The starting design was a 66-residue helical minibinder that lay against a J domain-containing protein from Rhamnella rubrinervis, using its second and third helices. All structures here are computed, and every effect on binding is a prediction from a model's assessment of the interface, not a measurement.

Target sequence: MDMDVDHYSVLGLPSGEEGAELTEKEISRAYKAKALELHPDKRPHDPNAHSNFQKLKSSYDILKDEKARKLFDYLLKVKKEQLRGQSERDAKRRKMVADLERERAAFGAKAREKKRRELQGILKRMQEQGQCKQAKWKLIRLIRRPI

Starting binder: DEEVDRLIKRMKGMSIDEALDAAMRAFRSIADNPDLSDEEKNRLYNRIMMGFMELVQKRKAEAENQ

The binder's L20, A23, F27, M49 and F52 gathered around the target's L71, with M24 against the target's Y74 and Y45 against its L75 and K79. Salt bridges flanked this hydrophobic patch, joining binder D17 to target K67 and binder R28 to target E81. All mutations below are in the binder.

## Round 1

A31L+M53W raised predicted affinity and became the running best. A31 had offered only a backbone hydrogen bond to the target's Q82, whereas leucine packed against its V78, E81 and Q82. Tryptophan kept methionine's contacts with target D61 and I62 and added D65 and A68. Binder D38 also engaged target Q82 and R89, while binder N42 lost its hydrogen bond to target D4. Both larger side chains plausibly helped by covering more surface.

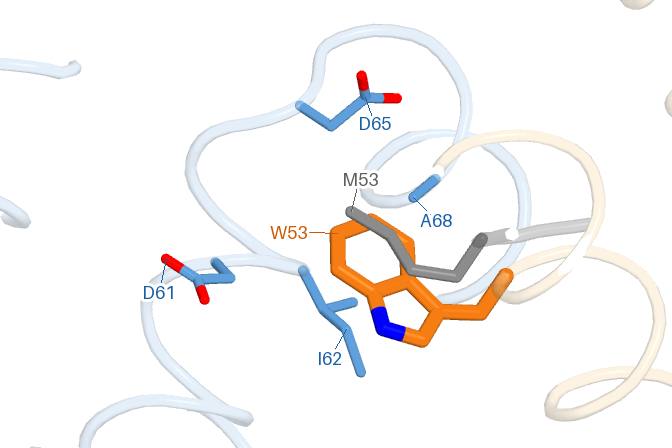
M53W beside target D61, I62, D65 and A68, with the old side chain gray, the new one orange and target residues blue. These views use one predicted model apiece and draw its polar contacts as dashes; the discussion ignores those that don't recur across predictions.

## Round 2

With E3Y+A23S+N46Q+G51S the modelled interaction got stronger, and all four were kept. Position 46 moved from the target's M3 to its D4, where the longer amide hydrogen-bonded to the backbone. S23 touched target L71 as alanine had, and positions 3 and 51 made no steady contact. The new bond is a possible cause, though it was not isolated.

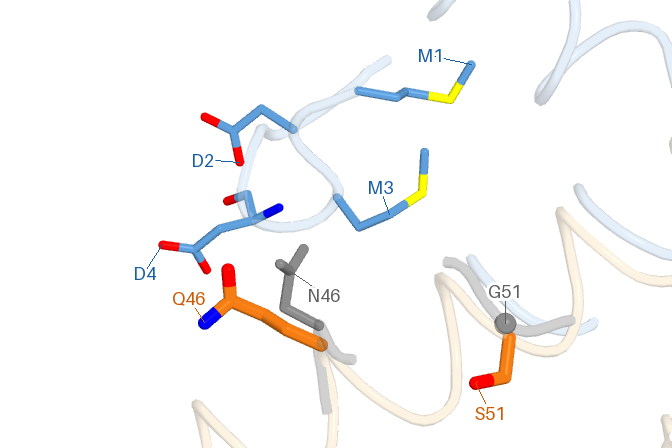
N46Q and G51S with target M1, D2, M3 and D4.

## Round 3

Q46H+W53F reduced predicted binding. Histidine rested on target M3 without the bond to D4, and phenylalanine kept target D61, I62 and A68 but no longer reached M3 or D65. Either loss could have mattered.

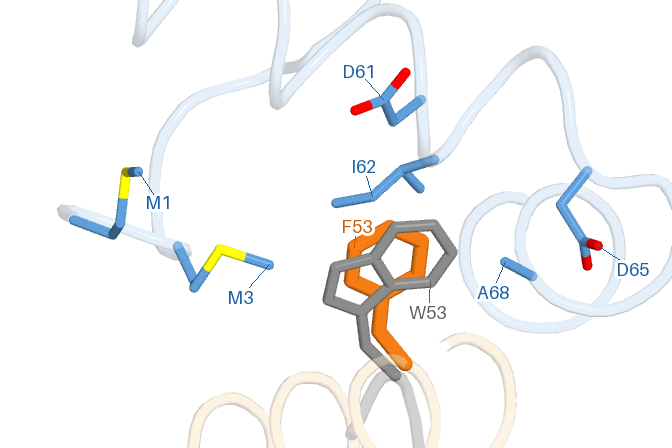
W53F with target M1, M3, D61, I62, D65 and A68.

## Round 4

Predicted affinity was far lower for S23W+M24I+N42K, and the model could not place the binder with confidence. S23 had sat against target L71, M24 against L71 and Y74, and N42 had hydrogen-bonded to Q82. Tryptophan may be too bulky for a site that had held alanine or serine.

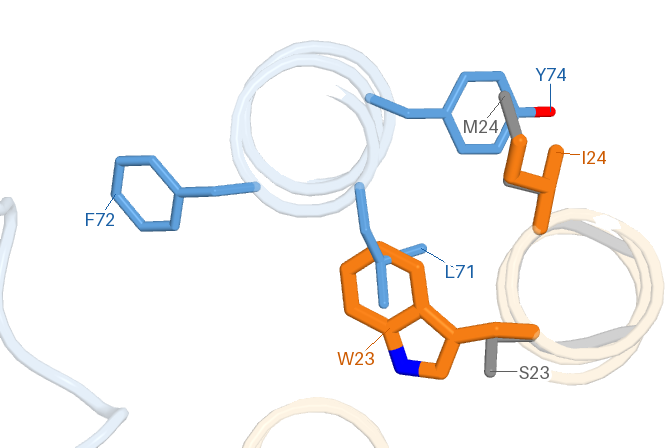
M24I and S23W laid onto the earlier pose, with target L71, F72 and Y74.

## Round 5

K41S improved predicted binding and was carried forward. Lysine had packed against target Q82, which serine only grazed, and binder D38 lost its backbone hydrogen bond to the same residue. These thinner contacts do not explain the gain.

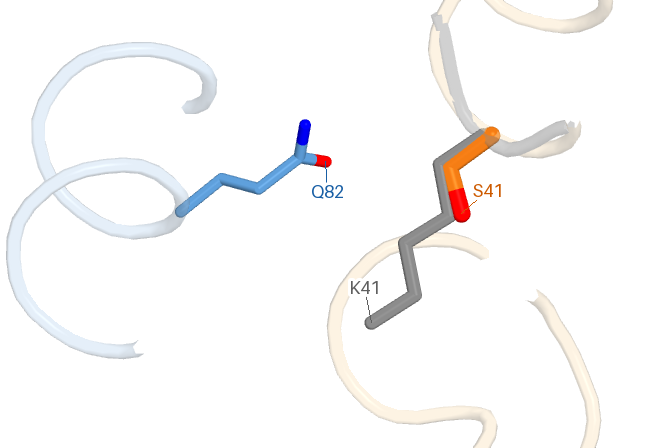
K41S beside target Q82.

## Round 6

M24L+Y45I+Q46L+V56L was expected to be a much weaker binder and had no reliable pose. Y45 had spanned target L75, V78 and K79 while hydrogen-bonding to Q82, a combination isoleucine cannot supply. The other changes affected M24 on target K70, L71 and Y74, Q46 on M3 and D4, and V56 at the fringe of D65, so the cause remained open.

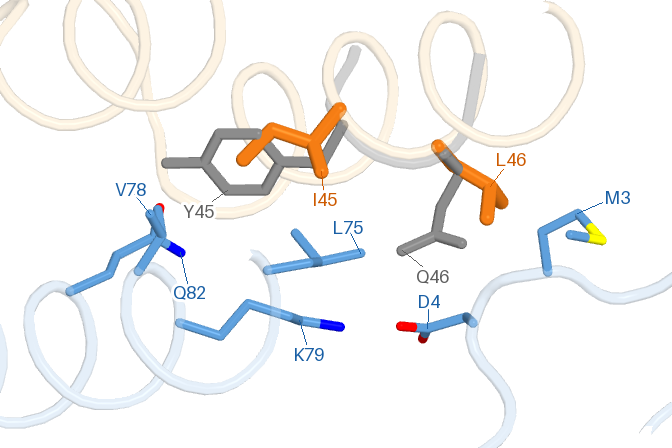
Y45I and Q46L overlaid on the earlier pose, with target M3, D4, L75, V78, K79 and Q82.

## Round 7

M24F+Q46M made the modelled interaction much weaker, leaving the binder's position uncertain. A rigid ring may fit poorly where flexible methionine lay across target K70, L71 and Y74. Methionine at 46 also gave up the amide beside target D4.

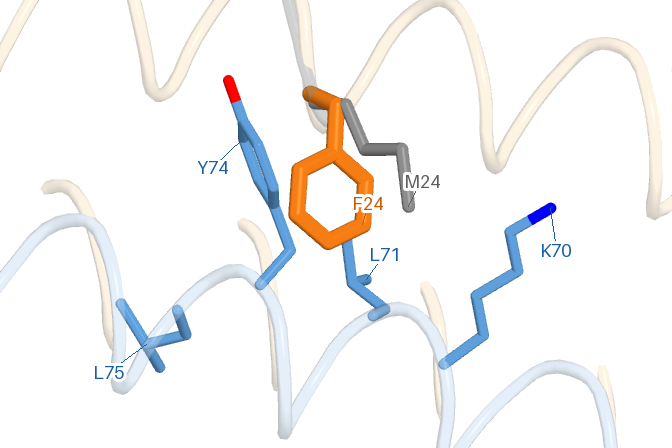
M24F superimposed on the earlier pose, with target K70, L71, Y74 and L75.

## Round 8

Predicted binding fell sharply with Q46I+F52Q, and no dependable complex emerged. F52 had covered target K67, A68 and L71, so glutamine put a polar group on a hydrophobic patch. Isoleucine did the reverse near the target's M3 and acidic D4.

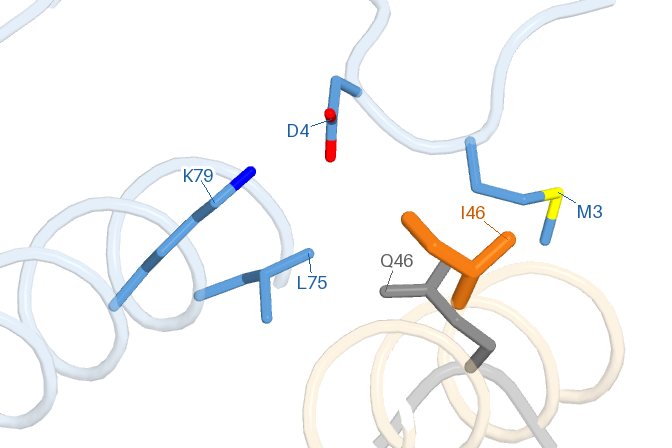
Q46I with target M3, D4, L75 and K79.

## Round 9

S23M+Q46V gave far lower predicted affinity and no trustworthy pose. As in round 4, a large residue replaced serine against target L71, which suggests limited room. Yet Q46 again became hydrophobic beside target M3 and D4, an equally plausible cause.

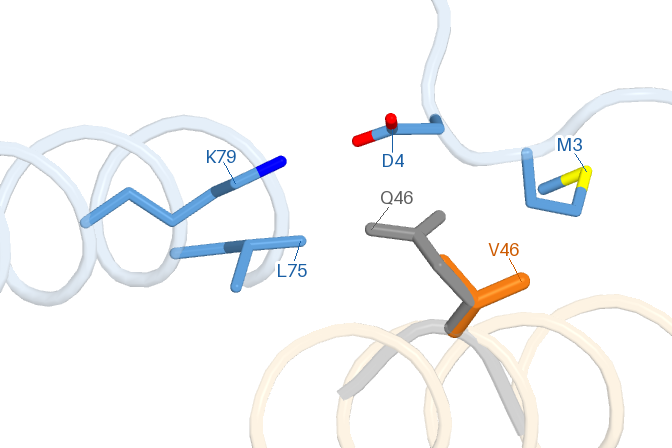
Q46V laid onto the earlier pose, with target M3, D4, L75 and K79.

## Round 10

For D17Q+L31M+Q46F+V56Y, predicted binding was greatly reduced and the docking was uncertain. D17Q removed the charge that paired with target K67, and L31M altered the side chain on target V78, E81 and Q82. Aromatic rings also arrived at positions that had faced target D4 and D65. No single change could be blamed.

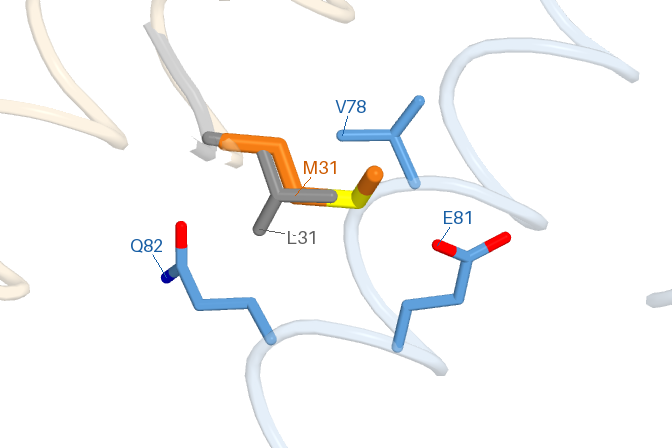
L31M overlaid on the earlier pose, with target V78, E81 and Q82.

## Round 11

L31I alone weakened the modelled interaction. Isoleucine touched the same target residues as leucine, V78, E81 and Q82, while binder L20 lost contact with target K70. That small difference offers no clear explanation.

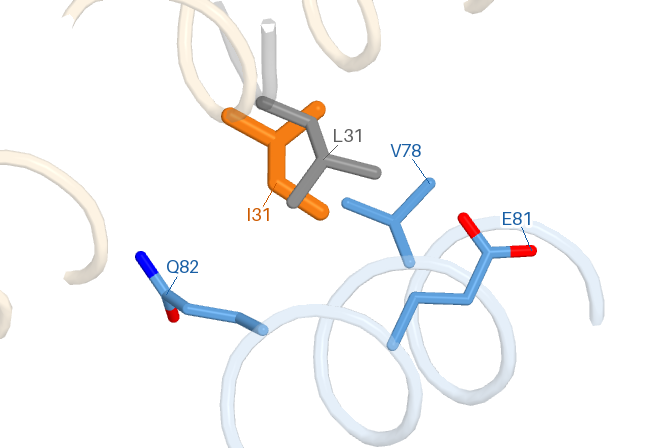
L31I beside target V78, E81 and Q82.

## Round 12

F27Y+D38I+M49F+M50V left predicted binding about unchanged and was not adopted. Y27 kept target L71, Y74 and L75, and F49 gained target M1 and I62 but lost L75. I38 traded the salt bridge to target R89 for packing on Q86, while V50 left target M3 and only brushed M1. Binder N42 and Y45 lost their hydrogen bonds to target Q82. Gains and losses may have cancelled.

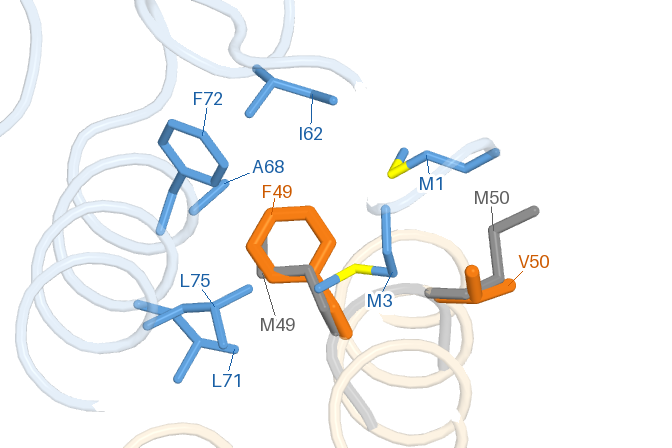
M49F and M50V with target M1, M3, I62, A68, L71, F72 and L75.

## Round 13

F52R was expected to be a far weaker binder, with no convincing placement. This single mutation showed how much position 52 mattered. Arginine replaced the ring on target K67, A68 and L71, probably pushing a charge into a nonpolar contact, next to a lysine of like charge.

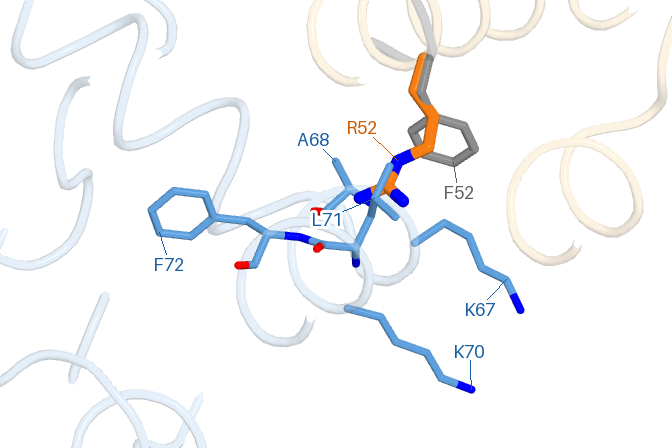
F52R superimposed on the earlier pose, with target K67, A68, K70, L71 and F72.

## Round 14

The modelled interaction got much weaker with L20V+F27L+F52L, and the pose became unreliable. All three original residues had touched target L71, and every replacement was smaller. Staying hydrophobic was apparently not enough when so much volume was removed at once.

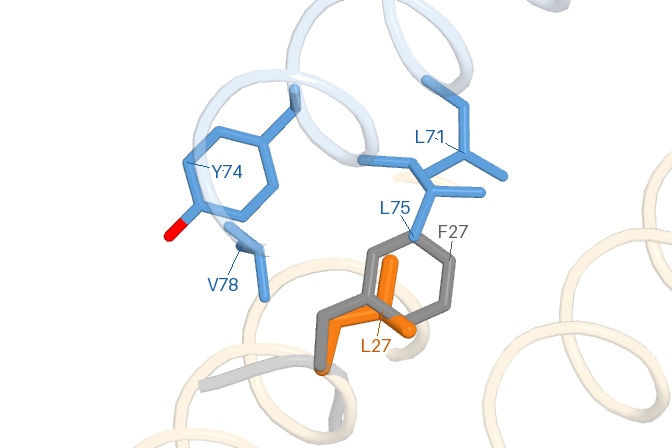
F27L laid onto the earlier pose, with target L71, Y74, L75 and V78.

## Round 15

Predicted affinity was higher for D1N+L31I+S41K, which became the running best. K41 packed against target Q82 again, and binder D38 regained its backbone hydrogen bond there. I31 kept leucine's partners, and N1 made no steady contact. Since L31I alone had been unfavorable and S41K reversed an earlier gain, either D1N or the combination may have mattered. The contacts cannot settle which.

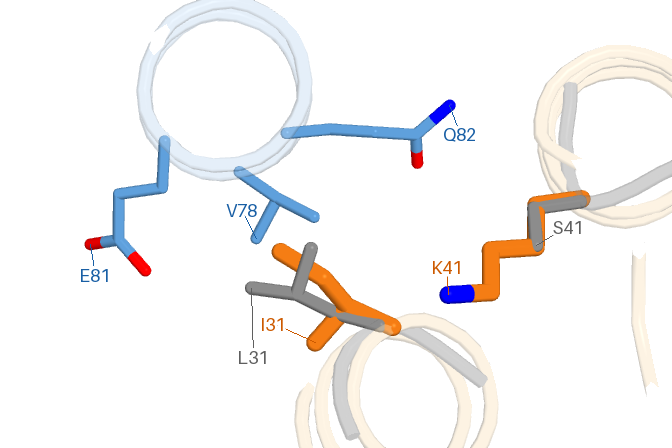
L31I and S41K with target V78, E81 and Q82.

## Round 16

F27L+D38Y+M49L+M50A lowered predicted affinity. Tyrosine lost aspartate's hold on target Q82 and R89. L49 lost target F72 while gaining M1 and M3, and A50 gave up target M3. Binder R28 also lost its hydrogen bond to target Y74. L27 kept target L71, Y74 and L75, suggesting that F27L alone had not undone the pose in round 14.

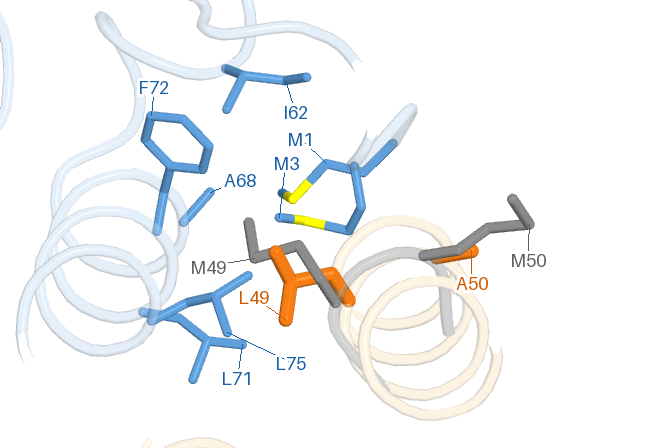
M49L and M50A with target M1, M3, I62, A68, L71, F72 and L75.

## Round 17

M24A+F52H sharply reduced predicted binding, and the model found no settled arrangement. Alanine lacks methionine's reach across target K70, L71 and Y74. Histidine kept a ring for target K67, A68 and L71, but a smaller, more polar one. Both changes probably eroded the central packing.

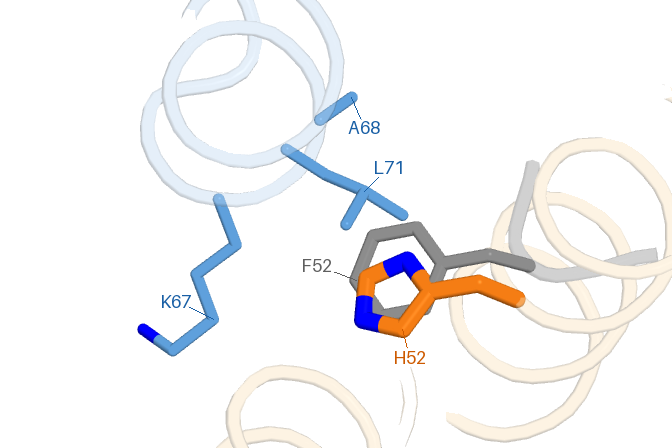
F52H with target K67, A68 and L71.

## Round 18

W53Y was expected to be a weaker binder. Tyrosine held target D61 and I62 but lost D65 and A68. Together with the methionine and phenylalanine seen earlier, this suggests that tryptophan's broad double ring spans this surface best.

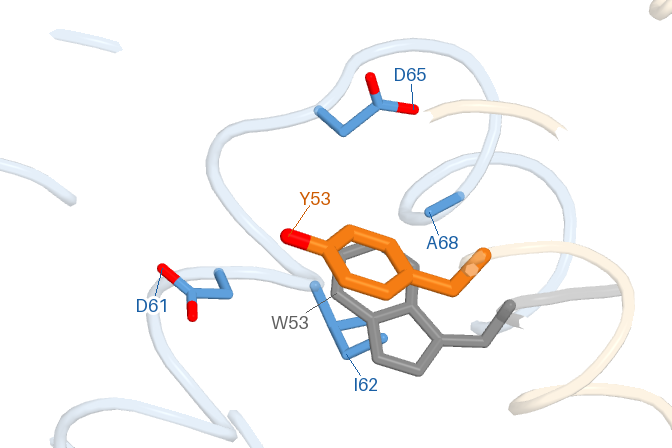
W53Y beside target D61, I62, D65 and A68.

## Round 19

With M24K+F27M+R28D+Y45R, predicted binding was essentially unchanged, so the running best stayed. K24 retained only target Y74, while M27 kept all of phenylalanine's partners. D28 lost the salt bridge to target E81 but still hydrogen-bonded to Y74. R45 preserved packing on target L75 and V78 and the bond to Q82, which may explain why it was tolerated.

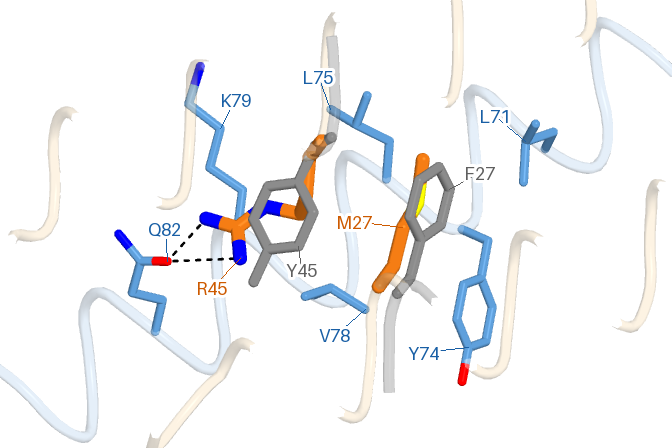
Y45R and F27M with target L71, Y74, L75, V78, K79 and Q82.

## The final design

The best design overall came from round 15 and carried D1N+E3Y+A23S+A31I+N46Q+G51S+M53W relative to the start. Its predicted affinity was far higher, and its interface was modelled with confidence.

Final binder: NEYVDRLIKRMKGMSIDEALDASMRAFRSIIDNPDLSDEEKNRLYQRIMMSFWELVQKRKAEAENQ

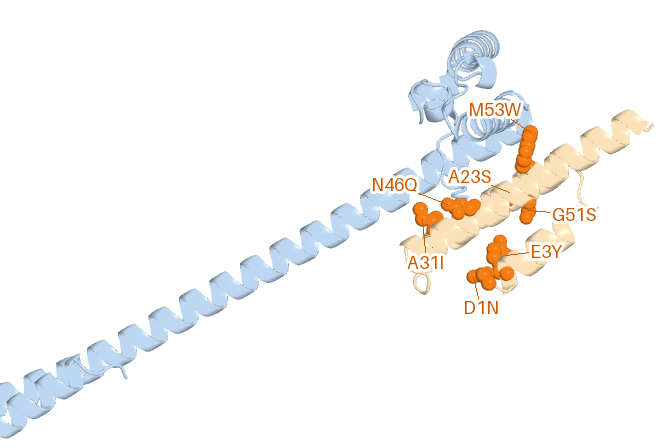
The final complex, with the target pale blue, the binder pale orange and side chains that differ from the start as orange spheres.

## What this target wants

The predictions favor full hydrophobic coverage of the target's L71 and its neighbors, supplied by binder L20, M24, F27, M49 and F52. Single mutations give the clearest support to phenylalanine at 52, on target K67, A68 and L71, and tryptophan at 53, spanning target D61 to A68. Positions 27 and 49 appear more flexible about which large, mostly nonpolar residue they hold.

Around that core, the predictions favor leucine or isoleucine at 31 against target V78, and a long side chain at 45 that both packs on target L75 and hydrogen-bonds to Q82. The best design also kept acidic residues at 17 and 38, facing target K67 and R89.

The predictions argue against charge or polarity at 52, a smaller ring at 53, and shrinking several core residues together. Bulk at 23 and hydrophobic replacements for Q46 near target D4 also look unfavorable, though these were only tried alongside other mutations.